Redesigning a minibinder against RaiA

The target was the ribosome-associated translation inhibitor RaiA from a Candidatus Moranbacteria bacterium.

Target sequence: MTTRFLLQTSDADDKARGYIMKKIAKLEKLADEASKIEIEVDKNKQGKYRVEVMIRAPRHLYRAEETTESIEGSIDLVAEKLLNEITRDKEKHLTMKRRGARSIKKKAVFDKDARF

Starting binder: QAERKIRAMRRFLRQLRRAIQRAGNSADRRERLRIERQLDELWDAMWDFEDDDEKSKKKGKGEDDKRFEKLMKLFKKLSDDDFDKALDAAERAQ

Predicted structure:
Amino acid sequence: MTTRFLLQTSDADDKARGYIMKKIAKLEKLADEASKIEIEVDKNKQGKYRVEVMIRAPRHLYRAEETTESIEGSIDLVAEKLLNEITRDKEKHLTMKRRGARSIKKKAVFDKDARF
Amino acid sequence: QAERKIRAMRRFLRQLRRAIQRAGNSADRRERLRIERQLDELWDAMWDFEDDDEKSKKKGKGEDDKRFEKLMKLFKKLSDDDFDKALDAAERAQ
């Protein structure tokens, strides 16, 4: 698993990087078989900080970005979004497999009747 | 030079992902997902190119040129066919 930082502002010092890595570590464990993590930190014209994180898993590329008054605030919101995305994706994947098998079975029965 | 083009591609990807996110459910779902898969493929190729570029300082010019040509082919495919569709989706959402 490889992590890459794209630091577009000098305000992203070692303390900020450490905080980001701490927040990302939990997500890394939840995103099974994650292979690549890219973290971009940028400062916009209004002096606010945009943090964007991409997490590459075998079947999905998870992405979130947030812009707030601080790098730490932005990564907190990004981590929350990614946690929700990963959790929803895992539950959705399991549910779709079950519904897909049952739905195909039900459609075959109903389609036969509807053809008439 | 390659580095400058990669930065431009990264900016393009970011703008296009924002446009698709803004369009949300108002765009054709099947088309949005197809474009998102192509964006992910390009992102993967950019990641691989940047890693290989550092390692390829020890490799020949021909290998770097072939990898860059593959990246440009993926970018052109997206910008010619799917970029306009993504922009149209974003404009309809506004």

The structures and effects on binding here are a prediction model's presumably reasonable guesses, and none was measured.

1. The R17F+W43E+W47F variant was predicted to bind far less strongly than the starting binder, which remained the working design. The model could not place it reliably. In helix 2 of the starting binder, Trp43 lay across the target's Lys36, Glu38, Met54, Arg56 and Leu61 and hydrogen-bonded to Glu38, while Trp47 covered the neighboring strand surface. Arg17, in helix 1, leaned on the target's Arg63. Trading the broad ring at 43 for a negative charge near Glu38 was a plausible culprit, though the three changes could not be separated.

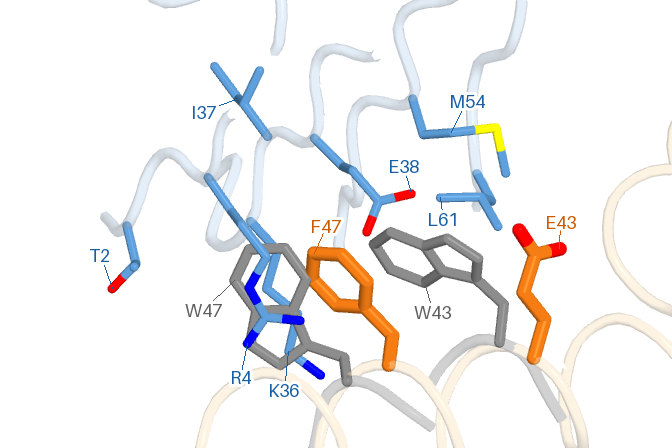
W47F and W43E laid onto the earlier pose near the target's Thr2, Arg4, Lys36, Glu38 and Met54, with old side chains gray, new ones orange and target residues blue. Throughout, dashed lines are the polar contacts of just the one model drawn; a bond that most other predictions lack is treated as absent in the text.

2. If I had to sum up the prediction for D40G+D48E+E50R, it'd be much worse. No dependable complex emerged. In helix 2, Asp40 had rested against the target's Leu61, while Asp48 and Glu50 had formed salt bridges with its Lys36 and Arg4. Reversing the charge at 50 presumably turned attraction into repulsion, and glycine could also have loosened the helix.

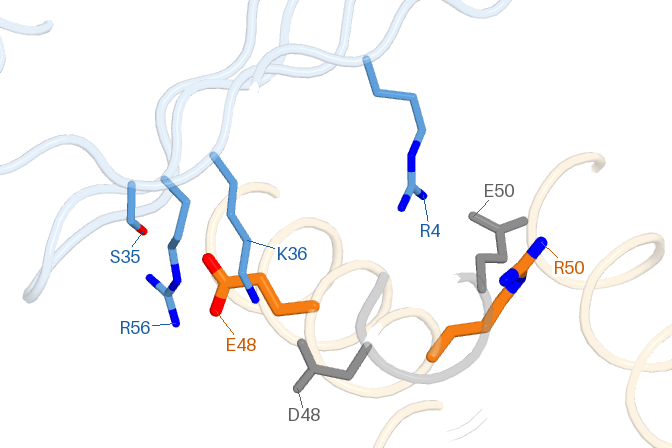
E50R and D48E laid onto the earlier pose, with the target's Arg4, Lys36 and Arg56.

3. For the binder carrying D44N+E50R, the computed association with the target was disfavored relative to the working design, and its placement was uncertain. Asp44 had bridged the target's Lys36 and Arg56, and asparagine keeps that shape without the charge. Together with the reversal at 50, this likely left helix 2 poorly matched to a positive surface.

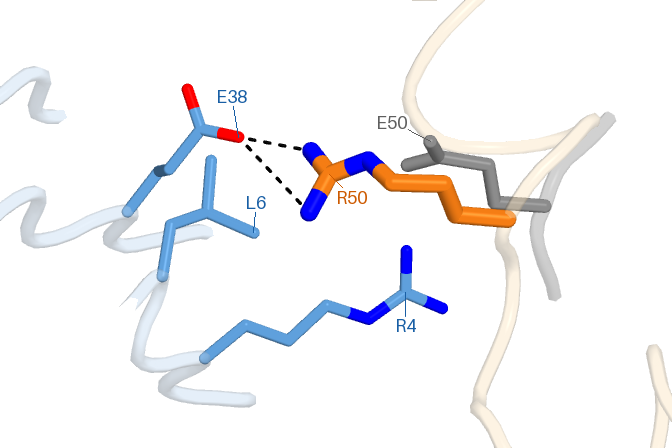
E50R beside the target's Arg4, Leu6 and Glu38.

4. The R17Y+Q21D+F75Y variant was predicted to bind more strongly and became the working design. Arg17 had held a positive charge close to the target's Arg63, whereas Tyr17 lay against both Arg63 and Met54. One turn along helix 1, Gln21 had only grazed Arg63, but Asp21 formed a salt bridge with it. The pose shifted, the binder's Arg18 settled against the target's Glu65, and Tyr75 in helix 3 just brushed the target's Phe116. Replacing a repulsion at Arg63 with an attraction looked like the main benefit, though no change was tested alone.

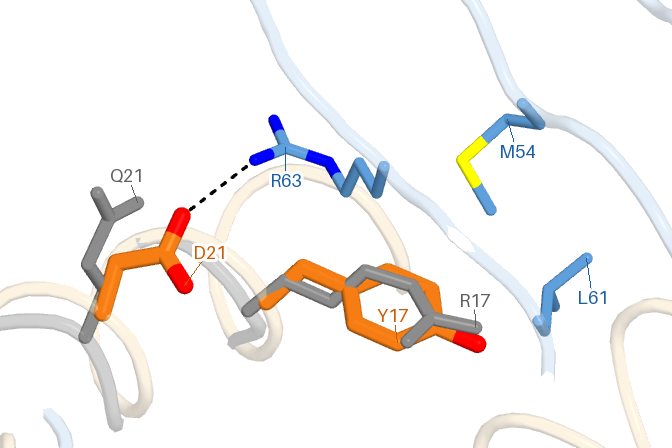
R17Y and Q21D near the target's Met54, Leu61 and Arg63, with the old binder laid onto the new pose.

5. My short summary of the prediction for Q15M+Y17D would be much worse. The model found no convincing way to dock it. Gln15 had made no lasting contact, so suspicion fell on the loss of the Tyr17 ring from the target's Met54 and Arg63. Aspartate might seem a natural partner for Arg63, but Asp21 already filled that role, and a short, charged side chain covers methionine poorly.

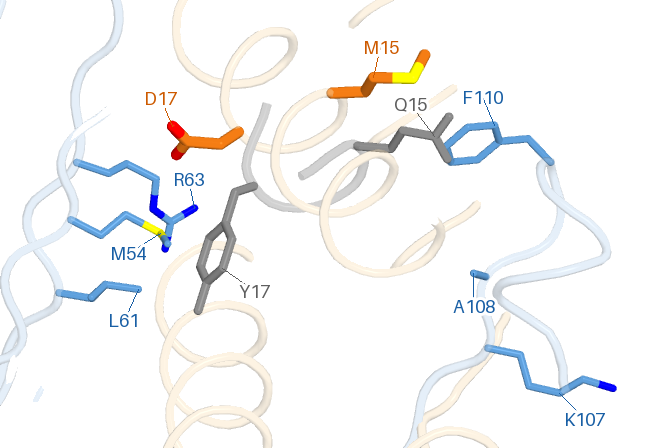
Y17D and Q15M, with target residues including Met54, Leu61, Arg63 and Phe110.

6. With R18M+D48K, the modelled association was strongly disfavored relative to the working design, and no trustworthy pose was found. The binder's Arg18 had sat near the target's Arg50 and Arg63, but it also formed a salt bridge with Glu65, which methionine cannot do. Lysine at 48 put a like charge where aspartate had paired with the target's Lys36. Losing a bridge from each helix probably outweighed any relief from repulsion at 18.

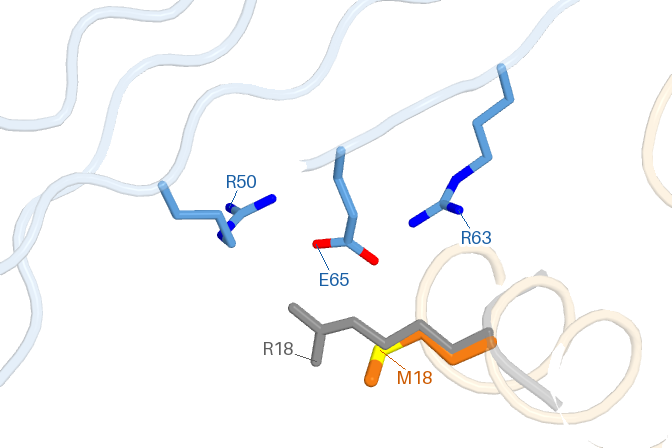
R18M laid onto the earlier pose, with the target's Arg50, Arg63 and Glu65.

7. According to the model, the Q15K+W47F variant probably bound more strongly, and both changes were kept. Lys15, like the glutamine before it, had no regular target partner. Phe47 still covered the target's Thr2, Arg4, Lys36 and Glu38, but gave up tryptophan's contact with Ile37 and its hydrogen bond to the Arg4 backbone. In the shifted pose, the binder's Glu54 replaced Asp51 in a salt bridge with Arg4, Glu50 pressed against Arg4, and Arg10 brought a like charge near it. The smaller ring may have let helix 2 seat better. The result also suggested that W47F had not been the main problem in variant 1.

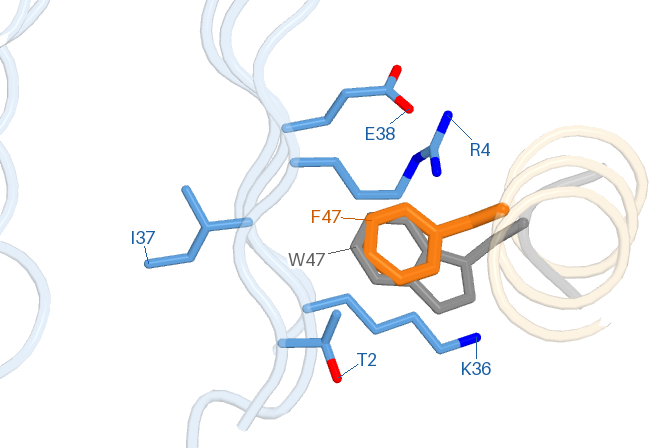
W47F against the target's Thr2, Arg4, Lys36, Ile37 and Glu38.

8. In brief, the forecast for E50L+K55R was much worse. This binder could not be positioned with any certainty. Lys55 had no persistent contact and kept its charge as arginine, while Glu50 had both leaned on the target's Arg4 and paired with it. Leucine could supply bulk but no salt bridge, which suggested that the negative charge mattered despite the target's nearby Glu38.

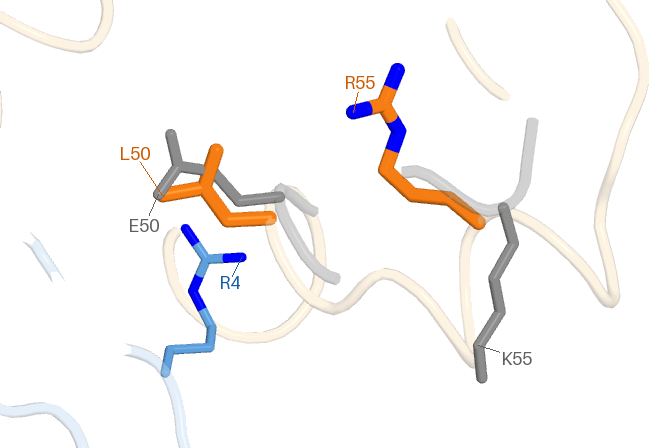
E50L and K55R laid onto the earlier pose, with the target's Arg4.

9. For the binder carrying R18V+D44H, the predicted association was far less favorable than for the working design. No reliable arrangement was found. Valine could not reproduce Arg18's salt bridge to the target's Glu65, and it is a poor helix former. Histidine, bulkier than Asp44 and mostly neutral, was unlikely to hold the target's Lys36 and Arg56. Either loss could have been responsible.

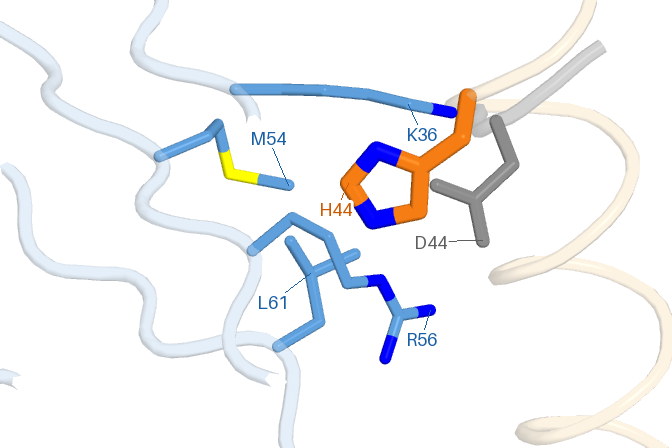
D44H laid onto the earlier pose, with the target's Lys36, Met54, Arg56 and Leu61.

10. The D53V+F83L variant was expected to bind more strongly, and it became the working design. Neither position 53 in helix 2 nor position 83 in helix 4 touched the target consistently, before or after. The contacts did not explain the gain, and an effect on the binder's own fold was only a guess.

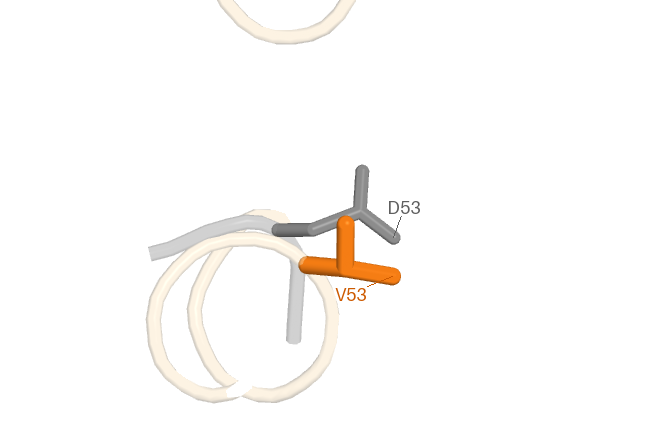
D53V, with no target residue close enough to be drawn.

11. If I had to sum up the computed result for M9F+D44E, it'd be much worse. Position 9, in helix 1, stayed out of steady contact. Glu44 kept the salt bridges to the target's Lys36 and Arg56 and also lay against both. The pose shifted, however, and the binder's Glu54 lost its bridge to Arg4, while its Arg14 gained bridges to the target's Glu40 and Glu52, and Phe47 gained a backbone hydrogen bond to Arg4. These contacts gave no clear reason for so large a drop. The longer acid or the new ring may have disturbed how the helices sat.

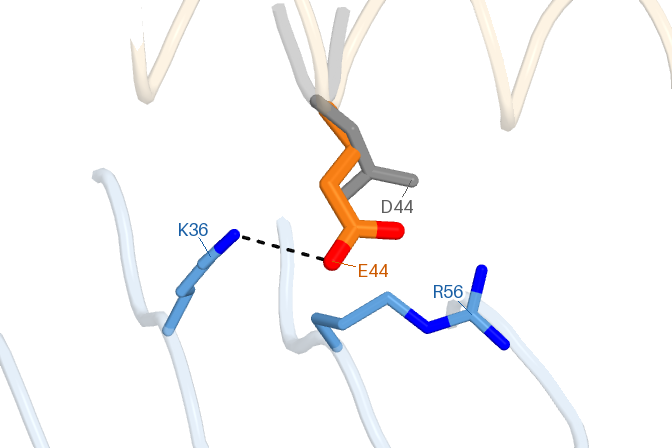
D44E beside the target's Lys36 and Arg56.

12. With R14P+E50R, association was predicted to be heavily disfavored against the working design. The binder adopted a different pose. Its Arg14 had rested on the target's Arg50, whereas Pro14 lay against Leu61 and Arg63. The binder's new Arg50 left Arg4 to touch the target's Leu6 and pair with its Glu40, close to the target's own Arg50. Proline probably distorted helix 1 while the charge reversal removed an anchor from helix 2, and the new salt bridge did not compensate.

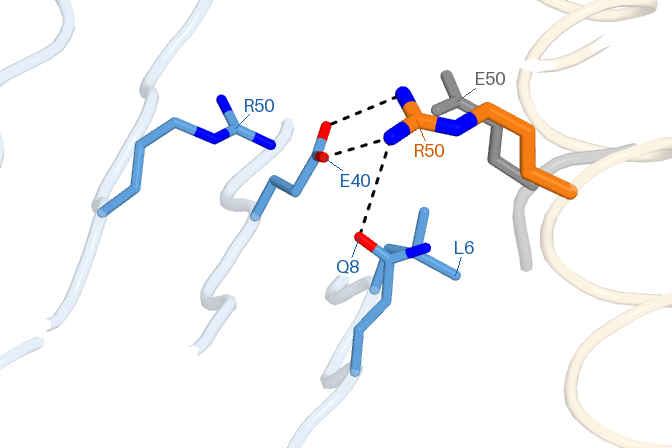
E50R near the target's Leu6, Gln8, Glu40 and Arg50, with the old binder laid onto the new pose.

13. The Y17D+W43R+E50Q variant probably bound far less strongly, going by the model, which could not settle on a pose. Both rings that had covered the target's Met54 were gone. Arginine at 43 might have paired with the target's Glu38, but it would also have faced Lys36 and Arg56, and glutamine at 50 lacked the charge for Arg4. Each change was a plausible liability.

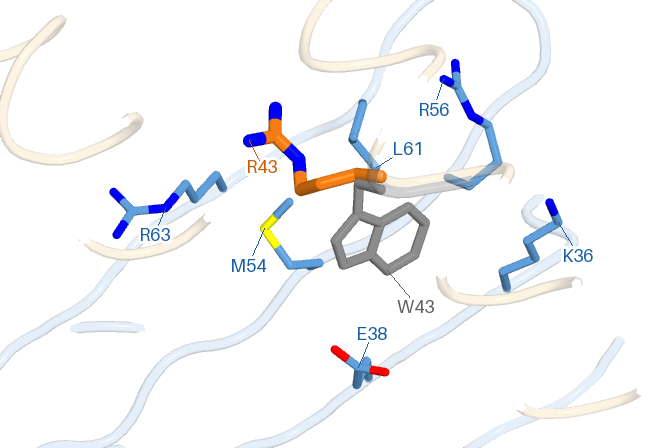
W43R laid onto the earlier pose, with target residues including Lys36, Glu38, Met54 and Arg56.

14. The short version of the prediction for Y17W+W43Y was much worse. Trp17 kept the contacts with the target's Met54 and Arg63 and added Leu61. Tyr43 still touched Glu38, Met54 and Leu61, but lost Lys36 and the hydrogen bond to Glu38. Elsewhere, the binder's Arg18 no longer lay against Glu65, although Arg14 gained salt bridges and Phe47 a backbone hydrogen bond. I inferred that an aromatic ring alone might not suffice at 43, though the larger ring at 17 could have contributed.

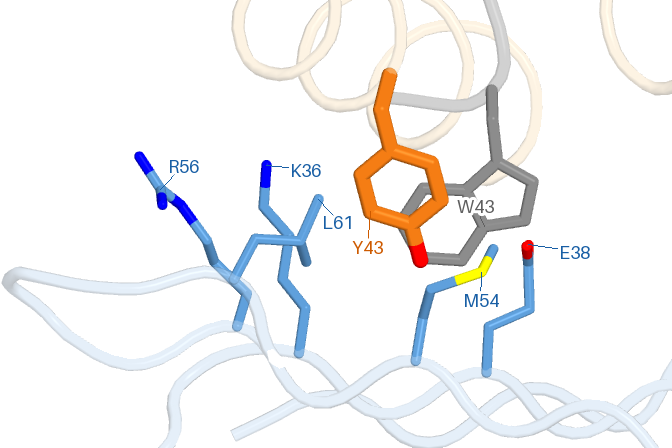
W43Y against the target's Lys36, Glu38, Met54, Arg56 and Leu61.

15. For the binder carrying K5V+W43M, the modelled association fell far short of the working design's, with no credible pose. Lys5, early in helix 1, had no stable target contact, making Trp43 the likelier loss. Methionine is hydrophobic enough for the target's Met54 and Leu61, but it has neither the broad, flat ring nor the NH group that can hydrogen-bond to Glu38.

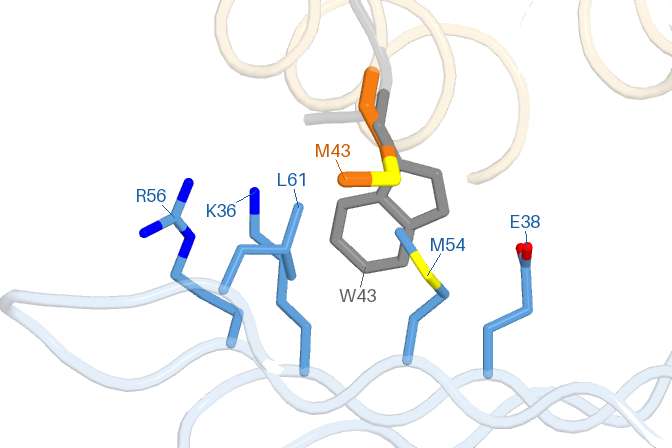
W43M laid onto the earlier pose, with the target's Lys36, Glu38, Met54, Arg56 and Leu61.

16. The D40Y+D51G variant was predicted to bind much less strongly. Tyr40 kept the contact with the target's Leu61 and also lay against and hydrogen-bonded to His60. Asp51 had skimmed the target's Thr2 and Arg4, and glycine only skimmed Arg4. The binder's Glu54 lost its bridge to Arg4, while Arg14, Trp43 and Phe47 picked up contacts. Removing two acids from a helix facing positive residues, and putting a flexible glycine in it, may have cost more than tyrosine added.

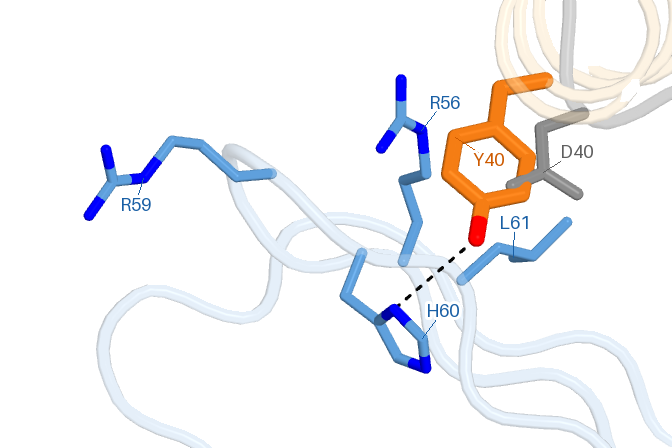
D40Y near the target's Arg56, Arg59, His60 and Leu61.

17. If I had to sum up the expected effect of D40E+F47L+E50N, it'd be much worse. The complex could not be modelled with confidence. Leucine removed the flat ring that had spanned the target's Thr2, Arg4, Lys36 and Glu38, and asparagine could not form Glu50's salt bridge to Arg4. Those looked more damaging than lengthening Asp40 beside Leu61, but the effects were entangled.

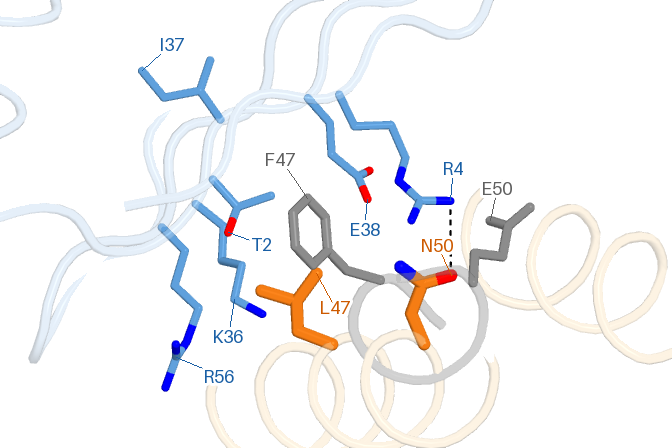
F47L and E50N, with target residues including Thr2, Arg4, Lys36 and Glu38.

18. With D48Y+D51Y, the computed association was strongly disfavored relative to the working design, and the binder's position was unresolved. Asp48 had paired with the target's Lys36, and Asp51 had lain at the fringe near Thr2 and Arg4. Tyrosines can stack against lysine and arginine, but here they apparently could not stand in for the small acids.

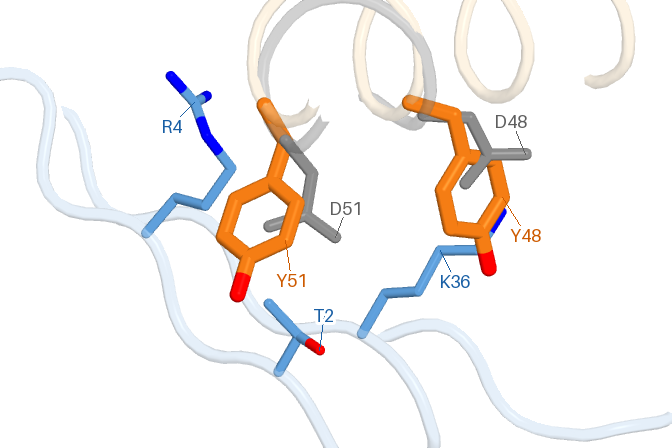
D51Y and D48Y laid onto the earlier pose, with the target's Thr2, Arg4 and Lys36.

19. The Y17A+D44E variant probably bound less strongly, by the model's estimate. Ala17 still touched the target's Arg63 but no longer reached Met54. Glu44 retained the bridges to Lys36 and Arg56 and lay against Lys36. The binder's Arg14 gained a bridge to the target's Glu40, its Asp40 gained one to Arg56, and Trp43 touched Arg56. Uncovering Met54 was a reasonable explanation, although D44E had also been part of variant 11 and could have shared the blame.

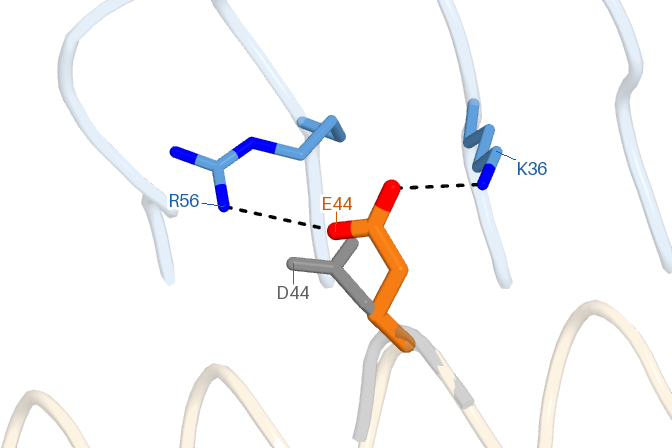
D44E with the target's Lys36 and Arg56.

The best design overall was variant 10, which carried Q15K+R17Y+Q21D+W47F+D53V+F75Y+F83L relative to the start. It was predicted to bind far better than the starting binder, with a confidently modelled interface.

Final sequence: QAERKIRAMRRFLRKLYRAIDRAGNSADRRERLRIERQLDELWDAMFDFEDDVEKSKKKGKGEDDKRFEKLMKLYKKLSDDDLDKALDAAERAQ

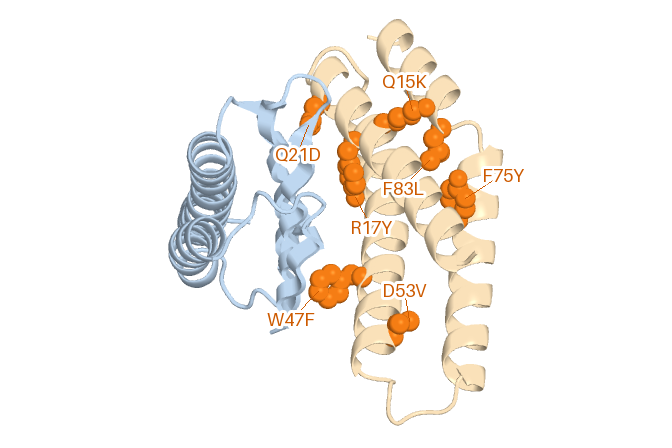
The whole final complex, with the target pale blue, the binder pale orange and side chains that differ from the start as orange spheres.

The predictions favored two helices lying across the target's strands, with aromatic residues flanked by matching charges. On the binder, that meant tryptophan at 43 to cover the target's Met54 and Leu61 and hydrogen-bond to Glu38, tyrosine at 17 over Met54 and Arg63, and a ring at 47, preferably phenylalanine, beside Thr2 and Arg4. Around these, they favored Asp21 for the target's Arg63, Asp44 for Lys36 and Arg56, Asp48 for Lys36, Glu50 and Glu54 for Arg4, and Arg18 for Glu65. The binder's Arg10, Arg14 and Asp40 added contacts with the target's Leu6, Arg50 and Leu61, respectively.

Since the changes always came in groups, these preferences are inferences. The predictions argued against replacing Trp43 or Arg18, shrinking Tyr17, neutralizing or reversing the acids at 44, 48 and 50, and putting proline or glycine in the contacting helices. They also gave no support to lengthening Asp44 or to adding contacts for their own sake, since several variants gained salt bridges or hydrogen bonds and were still predicted to bind less well.